# Designing a Binder Against Phospholipid N-methyltransferase, One Change at a Time

The target is a phospholipid N-methyltransferase from Xanthomonadales, an enzyme that adds methyl groups to membrane phospholipids. The sequence used may be only one domain of it.

Target sequence: MSHFRRKNATAAAESPVAWTFFRQWLKNPLSMAAFSPSGKQLARAMVSQLPPGARRIVELGGGTGVFTRALLDHGIRASDLLVVELNEPLHRLLQHRFPGVHVVRGDARRLTELAAGEHFLEEGPADAVVSGLGLLSMSRGMQRDILNAAFSVLAPHGRFIQFTYGPVSPVSRELLGELGLHARRGTMAWINVPPATVYTYTRSRSTAIPAQAAAPR

The binder is a small protein of 93 residues built from helices.

Starting design: ESILDLIIELMDALFDLYEDGNNKKIKKKIKKLIKKIKDKVPPDSPFYKEVKEIIKMVKELLKKVDNGEEIDSKQLAEIIFKLIFLYDKIKNQ

Computed backbone of the complex, before any changes:
Amino acid sequence: MSHFRRKNATAAAESPVAWTFFRQWLKNPLSMAAFSPSGKQLARAMVSQLPPGARRIVELGGGTGVFTRALLDHGIRASDLLVVELNEPLHRLLQHRFPGVHVVRGDARRLTELAAGEHFLEEGPADAVVSGLGLLSMSRGMQRDILNAAFSVLAPHGRFIQFTYGPVSPVSRELLGELGLHARRGTMAWINVPPATVYTYTRSRSTAIPAQAAAPR
Amino acid sequence: ESILDLIIELMDALFDLYEDGNNKKIKKKIKKLIKKIKDKVPPDSPFYKEVKEIIKMVKELLKKVDNGEEIDSKQLAEIIFKLIFLYDKIKNQ
């Protein structure tokens, strides 16, 4: 059994996992998006990647609600929108700003449980997951856990929509292969400094259509 | 009505002001909220100096709006981030 001096200082505030995610969010220019024209352009670029007729949307890392606002303005009903935010003051801010939206405090890696607790999936799977998370700065294991959770709630042809700064997907080809995912580069938000690129991730064709649906036994 | 609740309400009202511009009703709400926050943080509180700084920044923002200036997005962002950090410090005290 190890005893560190940090345990004797547990009465002082330790950074929780929520605070770690918040610090990563602050390094992401998305934290400024609510306050600038470049953030509104990024939000429009993200919303433009929704599947045609998309109704049921999950947002990961709601932050101050820049994408949340854009989704509602696009015509998504509040009751068809689930927003996950781990940081307590941001979670409470989102609840205040967006009454009627399913705003849940939690870790995006546990999306399946969070959506179940809101009974969100009882009316069907999500058509898209819109991610405000800084995936590029996350470990491969964390990316895997988030993507696995997101695709567990997505319809077979549902989209995981992610932005990144720069032209390269934040998810490696090796991880995409491991998860059976295909990445497609979408629109860019050129007003941003630095410019942001929207990526859409979907199940590869072989995993997007269940074998029993394509080949009856 | 806790100081944490007031911080959330203040952030929400600041976003409302940014979206709606020079709105008399929203400015009155913000002034009321900062007074309530100030009243909950006595001079011997460890948060007194930080709260006083944030209130000064909010008052400076309101003064610019009263003078017909557009809200500076960088100034607003700084206030919002300081309020989020203050919330965390108070919560984890």

Structures and outcomes alike are computed: each verdict comes from a model's predicted structure and its view of the interface, and no experiment has confirmed any of them.

In the starting model, the binder lays two helices on the target. On helix 1, Ile8 and Phe15 provide greasy contact, while Asp5 pairs with the target's Arg92 and Glu19 with its Arg69 and Arg97. On helix 4, Leu76, Ala77, Ile80, Phe81, Ile84 and Phe85 cover a hydrophobic patch that includes the target's Phe22, Trp25 and Phe35. Nearby, Tyr87 and Lys91 reach the target's Glu88. Each step below is compared with the working design, meaning the best one so far.

## Step 1: D5S + F15Y + I80L

On helix 1, Asp5 formed a salt bridge with the target's Arg92, and Phe15 sat among Ala34, Phe35, Thr64, Leu93 and Arg97. On helix 4, Ile80 rested against Phe35. The changes removed a charge, added a hydroxyl to a buried ring and reshaped an aliphatic side chain.

After D5S + F15Y + I80L, the affinity for the target is predicted to be much lower, so the starting design stayed in place. The model could not place this variant reliably, leaving no new contacts to read. One plausible reason is that Ser5 has no charge to offer Arg92, but the three changes cannot be separated.

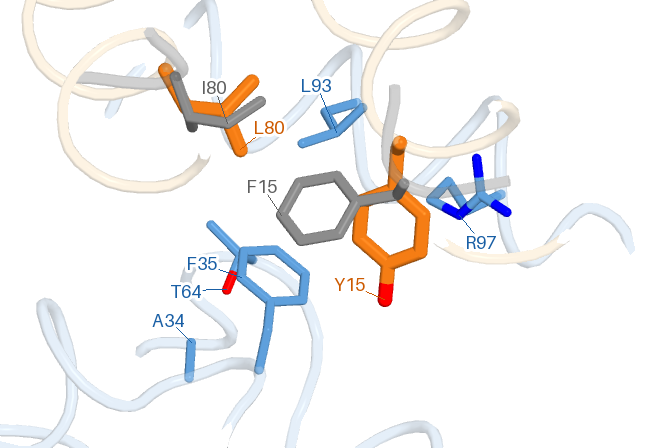
F15Y and I80L, with the old side chains in gray, the new ones in orange and target residues including Phe35, Leu93 and Arg97 in blue. The close-ups each come from a single predicted structure, whose polar contacts are dashed; the text goes by what most predictions agree on, which may be fewer bonds.

## Step 2: E19W + A77M + K91H

Glu19 on helix 1 formed salt bridges with the target's Arg69 and Arg97. On helix 4, Ala77 touched Met32 and Phe35, and Lys91 paired with Glu88. Here a large ring replaced an acid, a long side chain replaced a small one, and histidine replaced lysine.

The E19W + A77M + K91H variant binds the target much worse, probably, and it was set aside. Its predicted position was too uncertain to show what the new residues touch. Tryptophan cannot replace glutamate's negative charge beside two arginines, which may be part of the problem.

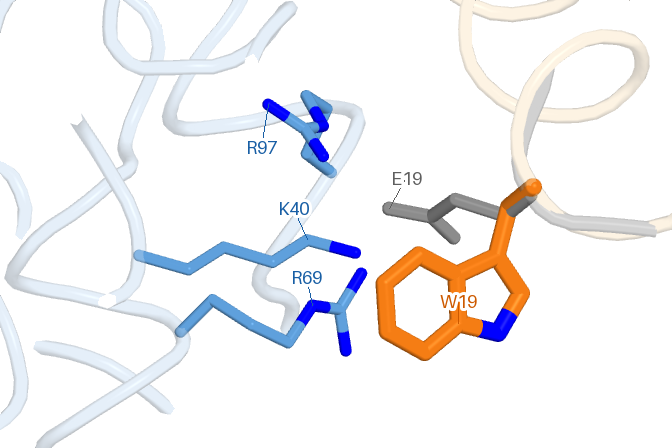
E19W laid onto the earlier design's pose, near the target's Lys40, Arg69 and Arg97.

## Step 3: S73H + A77G

Both positions are on helix 4, facing the target's Phe35. The Ser73 side chain hydrogen-bonded to the backbone of Phe35 and also touched its ring, while Ala77 lay against Met32 and Phe35. One change added a ring; the other removed a methyl group.

Relative to the working design, S73H + A77G makes the predicted interaction with the target stronger. The pair became the new working design. His73 now covered Phe35 and Ser36, while Gly77 kept only a faint contact with Phe35. The larger, aromatic histidine probably offers Phe35 more surface than serine did, although the share owed to each change is unknown.

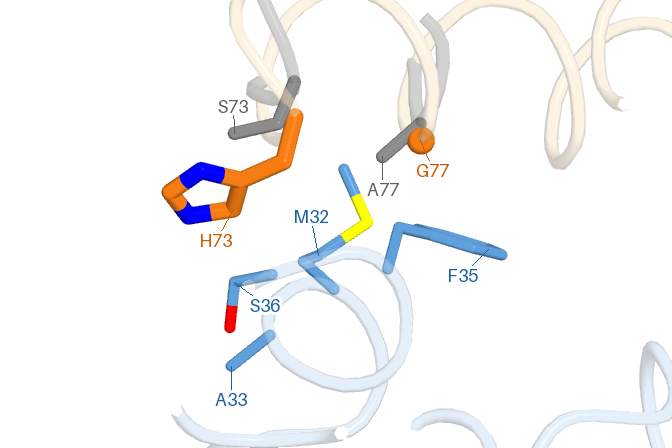
S73H and A77G, beside the target's Met32, Ala33, Phe35 and Ser36.

## Step 4: D5H + I8M + L76M

Asp5 still paired with the target's Arg92. One helical turn along, Ile8 lay against Pro89, Arg92 and His96, and on helix 4 Leu76 touched Phe35. Two compact aliphatic residues became flexible methionines, and the acid became histidine.

D5H + I8M + L76M — predicted call: much worse. The working design was kept. No dependable placement emerged, so the new contacts are unknown. Histidine lacks the firm negative charge that aspartate presented to Arg92, one possible contributor among three.

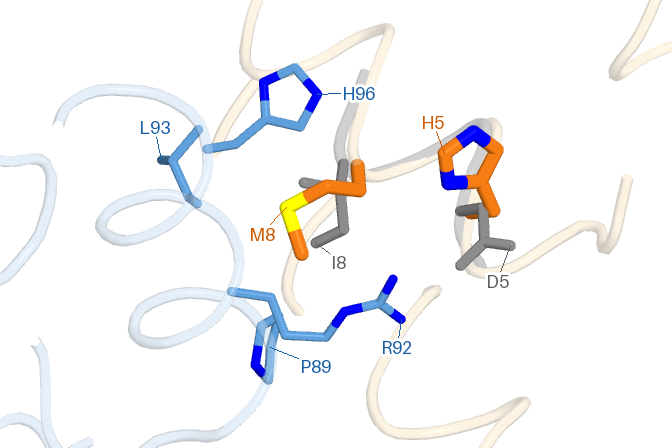
I8M and D5H laid onto the earlier design's pose, near the target's Pro89, Arg92, Leu93 and His96.

## Step 5: D12P + L76Q + D88N

Asp12, in the middle of helix 1, lay against the target's His96. Leu76 touched Phe35 from helix 4, and Asp88, near that helix's end, rested on Trp19. The set brought in a proline, a polar side chain at a greasy contact and a neutral version of an acid.

After D12P + L76Q + D88N, the affinity for the target is expected to be much lower, and the changes were not carried forward. The model gave no trustworthy arrangement of the two proteins. Proline tends to disrupt a helix when placed mid-way along it, so helix 1 itself may have suffered.

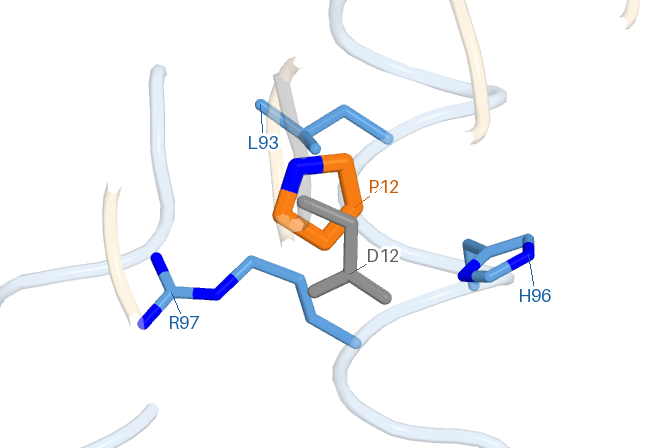
D12P laid onto the earlier design's pose, near the target's Leu93, His96 and Arg97.

## Step 6: I8K + Y18F

Ile8 made its greasy contact with the target's Pro89, Arg92 and His96. Farther along helix 1, the Tyr18 side chain hydrogen-bonded to the backbone of Phe35 and lay against that residue. I8K introduced a positive charge; Y18F removed only a hydroxyl.

The I8K + Y18F variant binds the target much worse, probably, so the working design did not change. Its contacts could not be assigned with confidence. A lysine next to Arg92 would set two positive charges near each other, a likely but unproven cause; losing the tyrosine hydroxyl may also have mattered.

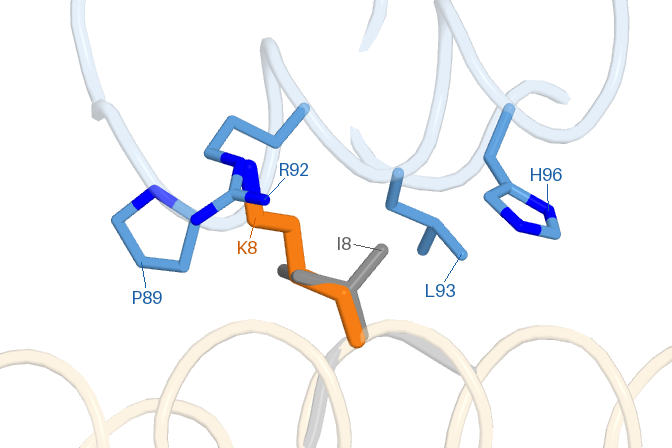
I8K laid onto the earlier design's pose, near the target's Pro89, Arg92, Leu93 and His96.

## Step 7: F15L

This was a single change. Phe15 on helix 1 lay against the target's Phe35, Thr64, Leu93 and Arg97. Leucine is still hydrophobic, but smaller and not aromatic.

Relative to the working design, F15L makes the modelled interaction with the target stronger, and it was carried forward. Leu15 kept Phe35, Leu93 and Arg97 but lost Thr64. Asp12 and Asp16 both gained salt bridges with Arg97, and the backbone of Asp12 hydrogen-bonded to it. On helix 4, Phe81, Ile84 and Phe85 gave up some contacts with Trp25 and Phe22. The smaller side chain may have let the neighboring acids engage Arg97.

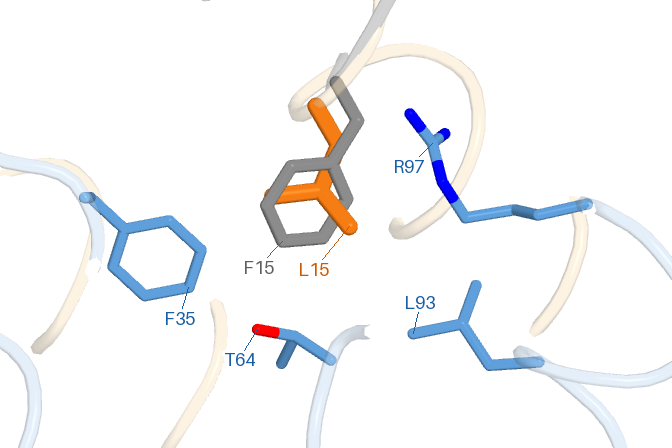
F15L, beside the target's Phe35, Thr64, Leu93 and Arg97.

## Step 8: D12N + E78D + Y87K

Asp12 now had a side-chain hydrogen bond to the target's His96, plus a salt bridge and a backbone hydrogen bond to Arg97. On helix 4, Glu78 had no lasting contact with the target. Tyr87 hydrogen-bonded to Glu88 and Arg92 and also touched Pro89.

D12N + E78D + Y87K — predicted call: much worse. All three changes were dropped. The variant's position stayed unresolved in the model. Asn12 is neutral and cannot form the salt bridge with Arg97, which may account for some of the loss.

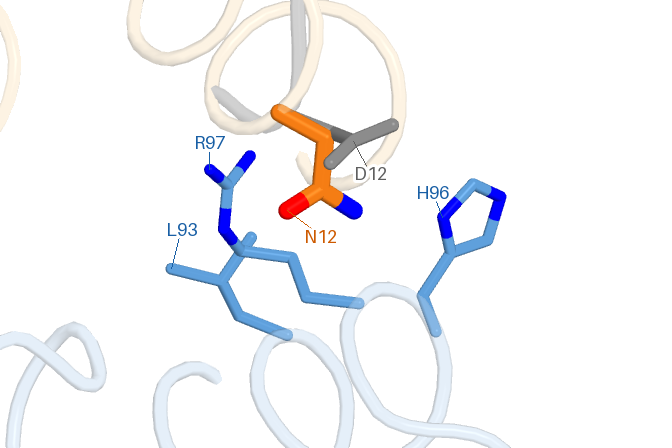
D12N laid onto the earlier design's pose, near the target's Leu93, His96 and Arg97.

## Step 9: L4V + E9L + Y87D

On helix 1, Leu4 and Glu9 were marginal, grazing the target's Arg92 and His96 respectively. Tyr87 on helix 4 was far more involved, with hydrogen bonds to Glu88 and Arg92 and contact with Pro89.

After L4V + E9L + Y87D, the affinity for the target is predicted to be lower, and the working design stood. Val4 and Leu9 remained marginal. Asp87 formed a salt bridge with Arg92 and still touched Pro89, but it also came close to Glu88. Two negative charges side by side probably offset some of the benefit of the new salt bridge.

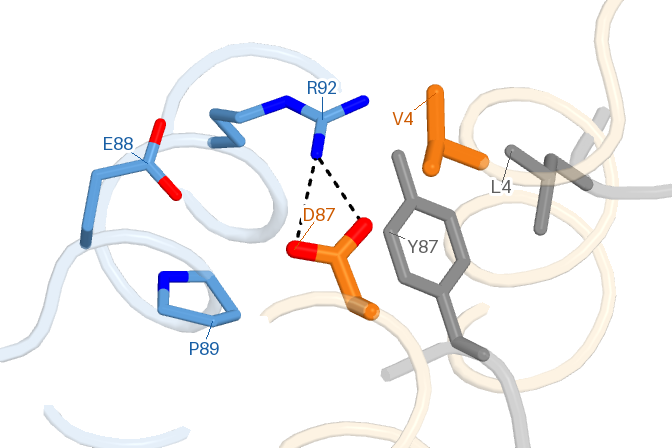
Y87D and L4V, near the target's Glu88, Pro89 and Arg92.

## Step 10: Y18Q + E53S + K56D

The Tyr18 side chain still hydrogen-bonded to the backbone of the target's Phe35 and lay against it. Glu53 and Lys56 are on helix 3, away from the target. The first change swapped a ring for a smaller polar side chain; the others altered charge on a helix that does not touch the target.

The Y18Q + E53S + K56D variant binds the target much better, probably, and it became the working design. Gln18 kept both the hydrogen bond and the contact with Phe35, while positions 53 and 56 still touched nothing on the target. On helix 4, Ile84 regained Phe22 and Phe85 regained Trp19. These modest shifts do not explain so large a predicted gain, nor show which change produced it.

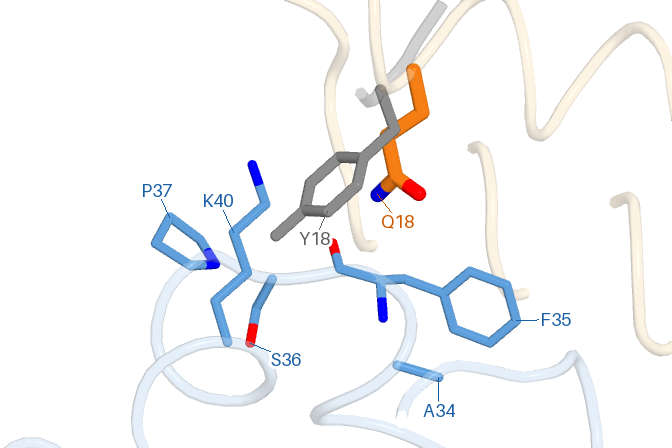
Y18Q, beside the target's Ala34, Phe35, Ser36, Pro37 and Lys40.

## Step 11: Q18N + F85D + Y87V

Gln18 held the backbone of the target's Phe35. On helix 4, Phe85 lay against Trp19 and Phe22, and Tyr87 engaged Glu88, Pro89 and Arg92. The changes shortened an amide, put an acid in a greasy spot and removed a polar ring.

Relative to the working design, Q18N + F85D + Y87V makes the predicted interaction with the target much weaker, so nothing was carried forward. Asn18 kept the contacts of Gln18. Asp85 only brushed Trp19, and Val87 retained Pro89 alone. A charged aspartate is a poor match for Trp19 and Phe22, a likely contributor alongside the losses at position 87.

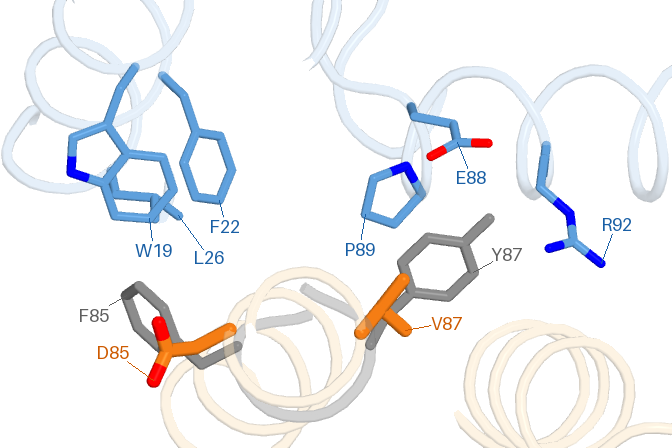
Y87V and F85D, near target residues including Trp19, Phe22, Glu88 and Arg92.

## Step 12: D5R + E19I

Both changes replaced acids on helix 1 that faced arginines: Asp5 paired with the target's Arg92, and Glu19 with Arg69 and Arg97. The replacements were a positive charge and a greasy side chain.

D5R + E19I — predicted call: much worse. The working design kept both acids. Arg5 and Ile19 were left with only slight contact with Arg92 and Arg97, though Ile8 gained Leu93. Losing negative charge opposite these arginines is the likely reason.

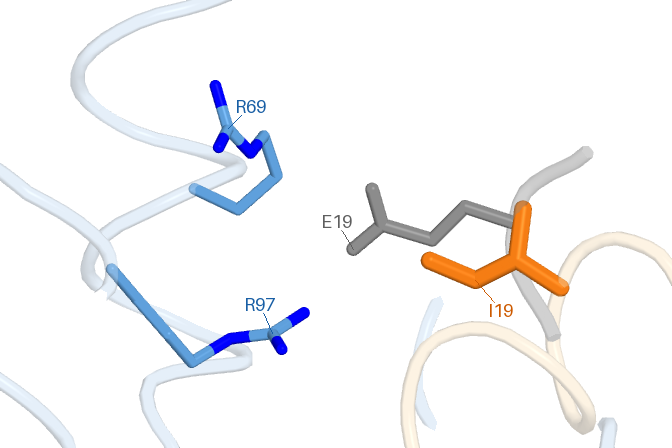
E19I, near the target's Arg69 and Arg97.

## Step 13: I8Y + D16M + E19D

Ile8 touched the target's Pro89 and Arg92. Asp16 formed a salt bridge with Arg97, and Glu19 paired with Arg69 and Arg97. All three sit on helix 1. The changes enlarged a greasy residue, removed one acid and shortened another.

After I8Y + D16M + E19D, the affinity for the target is expected to be much lower, and the variant was discarded. Without a settled pose, its contacts remain unknown. Met16 cannot form a salt bridge with Arg97, and Asp19 is shorter than glutamate, so weaker charge pairing is a reasonable guess.

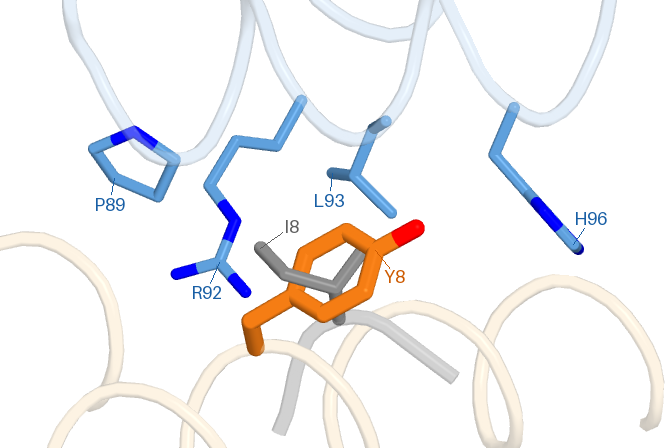
I8Y, near the target's Pro89, Arg92, Leu93 and His96.

## Step 14: E78M

Glu78 on helix 4 had no lasting contact with the target. Methionine replaced its charge with a flexible, greasy side chain.

The E78M variant binds the target about equally, probably, and the working design was left as it was. Met78 did reach the target's Phe22. One extra hydrophobic contact may simply be too small a gain to matter here.

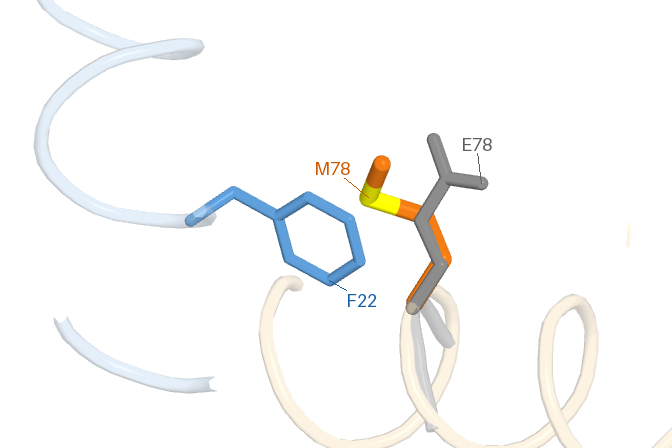
E78M, with the old binder laid onto the new pose, near the target's Phe22.

## Step 15: D12S + F81A + Y87D

Asp12 bonded to the target's His96 and Arg97. Phe81 on helix 4 lay against Trp25, Leu26, Ser31 and Phe35, and Tyr87 engaged Glu88, Pro89 and Arg92. Two large rings and one acid were replaced, with a new acid at position 87.

Relative to the working design, D12S + F81A + Y87D makes the predicted interaction with the target stronger, and all three changes were carried forward. The binder shifted on the surface. Ser12 hydrogen-bonded to Arg97 through both side chain and backbone, and Ala81 touched Phe22, Trp25 and Leu26. Asp87 paired with Arg92 despite sitting near Glu88. Ile80 and Ile84 gained Trp25, and Ile8 gained Leu93, while Asp5 lost Arg92. The smaller Ala81 may have let the helix settle differently, but the contributions cannot be separated.

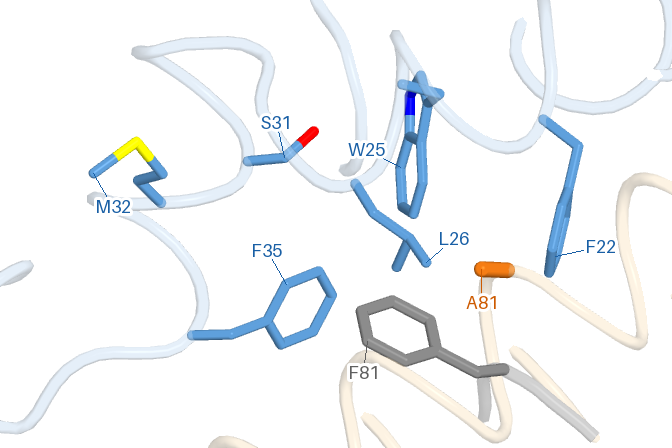
F81A, beside target residues including Phe22, Trp25, Leu26 and Phe35.

## Step 16: H73S + A81I + D87L

All three positions are on helix 4. His73 touched the target's Phe35, Ser36 and Pro37; Ala81 touched Phe22, Trp25 and Leu26; Asp87 paired with Arg92, near Glu88. The changes restored serine at 73, enlarged 81 and removed the charge at 87.

H73S + A81I + D87L — predicted call: worse. The working design stayed. The binder shifted again: Ser73 kept only Ser36, Ile81 only Leu26 and Leu87 only Pro89, while Ser12 lost its hydrogen bonds to Arg97. Serine is probably too small to cover Phe35 as histidine did, though the other changes may share the blame.

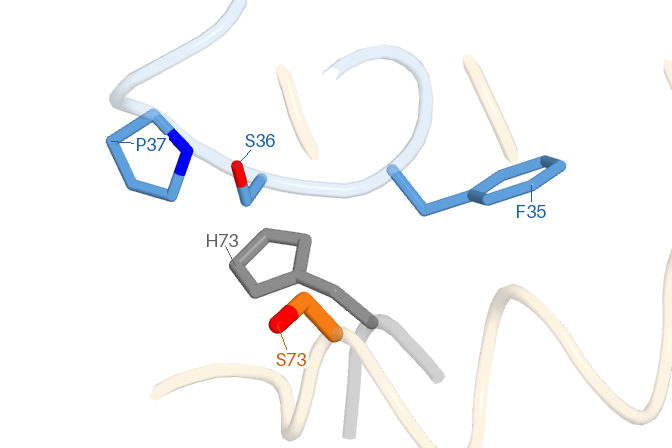
H73S, near the target's Phe35, Ser36 and Pro37.

## Step 17: L4Y + S12T + K91I

Leu4 only grazed the target's Arg92. Ser12 hydrogen-bonded to Arg97 through side chain and backbone. Lys91, near the end of helix 4, formed a salt bridge with Glu88 and sat close to Arg92.

After L4Y + S12T + K91I, the affinity for the target is predicted to be much lower, so the changes were rejected. Tyr4 was as marginal as Leu4. Thr12 hydrogen-bonded to His96 instead of Arg97, and Ile91 had no lasting contact with the target. An uncharged isoleucine cannot pair with Glu88, which probably contributed.

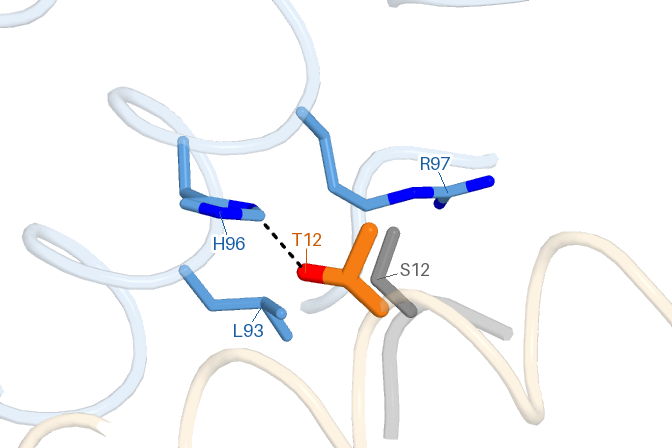
S12T, near the target's Leu93, His96 and Arg97.

## The best design overall

That was the last step. The design from Step 15 remained the best, and it is predicted to bind much better than the starting one. It carries D12S, F15L, Y18Q, E53S, K56D, S73H, A77G, F81A and Y87D.

Final design: ESILDLIIELMSALLDLQEDGNNKKIKKKIKKLIKKIKDKVPPDSPFYKEVKSIIDMVKELLKKVDNGEEIDHKQLGEIIAKLIFLDDKIKNQ

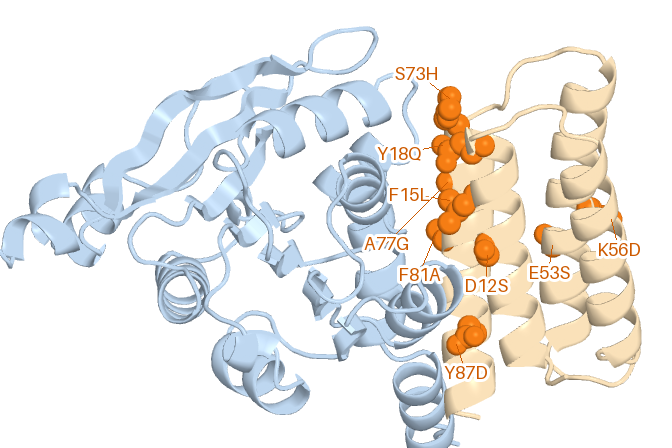
The whole final complex, with the target in pale blue, the binder in pale orange and the side chains that differ from the start as orange spheres.

## What this target wants from a binder

The predictions favor a two-helix grip. On helix 1, the key partners are the target's arginines. Glu19 pairs with Arg69 and Arg97, and Asp16 with Arg97. Every set that replaced either acid fared much worse, even with aspartate at 19, though always alongside other changes. Position 12 seems to need a small polar side chain that suits Arg97: serine came with a gain, while proline, asparagine and threonine came with large losses. Asp5 is less clear, since all its replacements accompanied losses, yet the final design no longer makes its salt bridge.

Between these polar contacts, the predictions favor compact, greasy side chains. F15L is the clearest lesson, because it was tested alone. Ile8 is best left as it is: methionine, lysine and tyrosine all appeared in much weaker sets. At position 18, glutamine, which reaches the backbone of Phe35, came with the largest gain, but two distant changes came with it.

On helix 4, the target's Phe22, Trp25 and Phe35 call for hydrophobic cover without excess bulk. Histidine at 73, glycine at 77 and alanine at 81 all arrived in improved sets, while Leu76, Ile80 and Phe85 were never replaced without a large loss in the same set. Near the end of the helix, Lys91 suits Glu88. Position 87 depends on its surroundings: aspartate came with a loss in one background and a gain in another.

What to avoid, then, is positive or neutral side chains facing the arginines, charge against the aromatic patch, and proline within helix 1. Where changes were made together, these remain leads to test one at a time.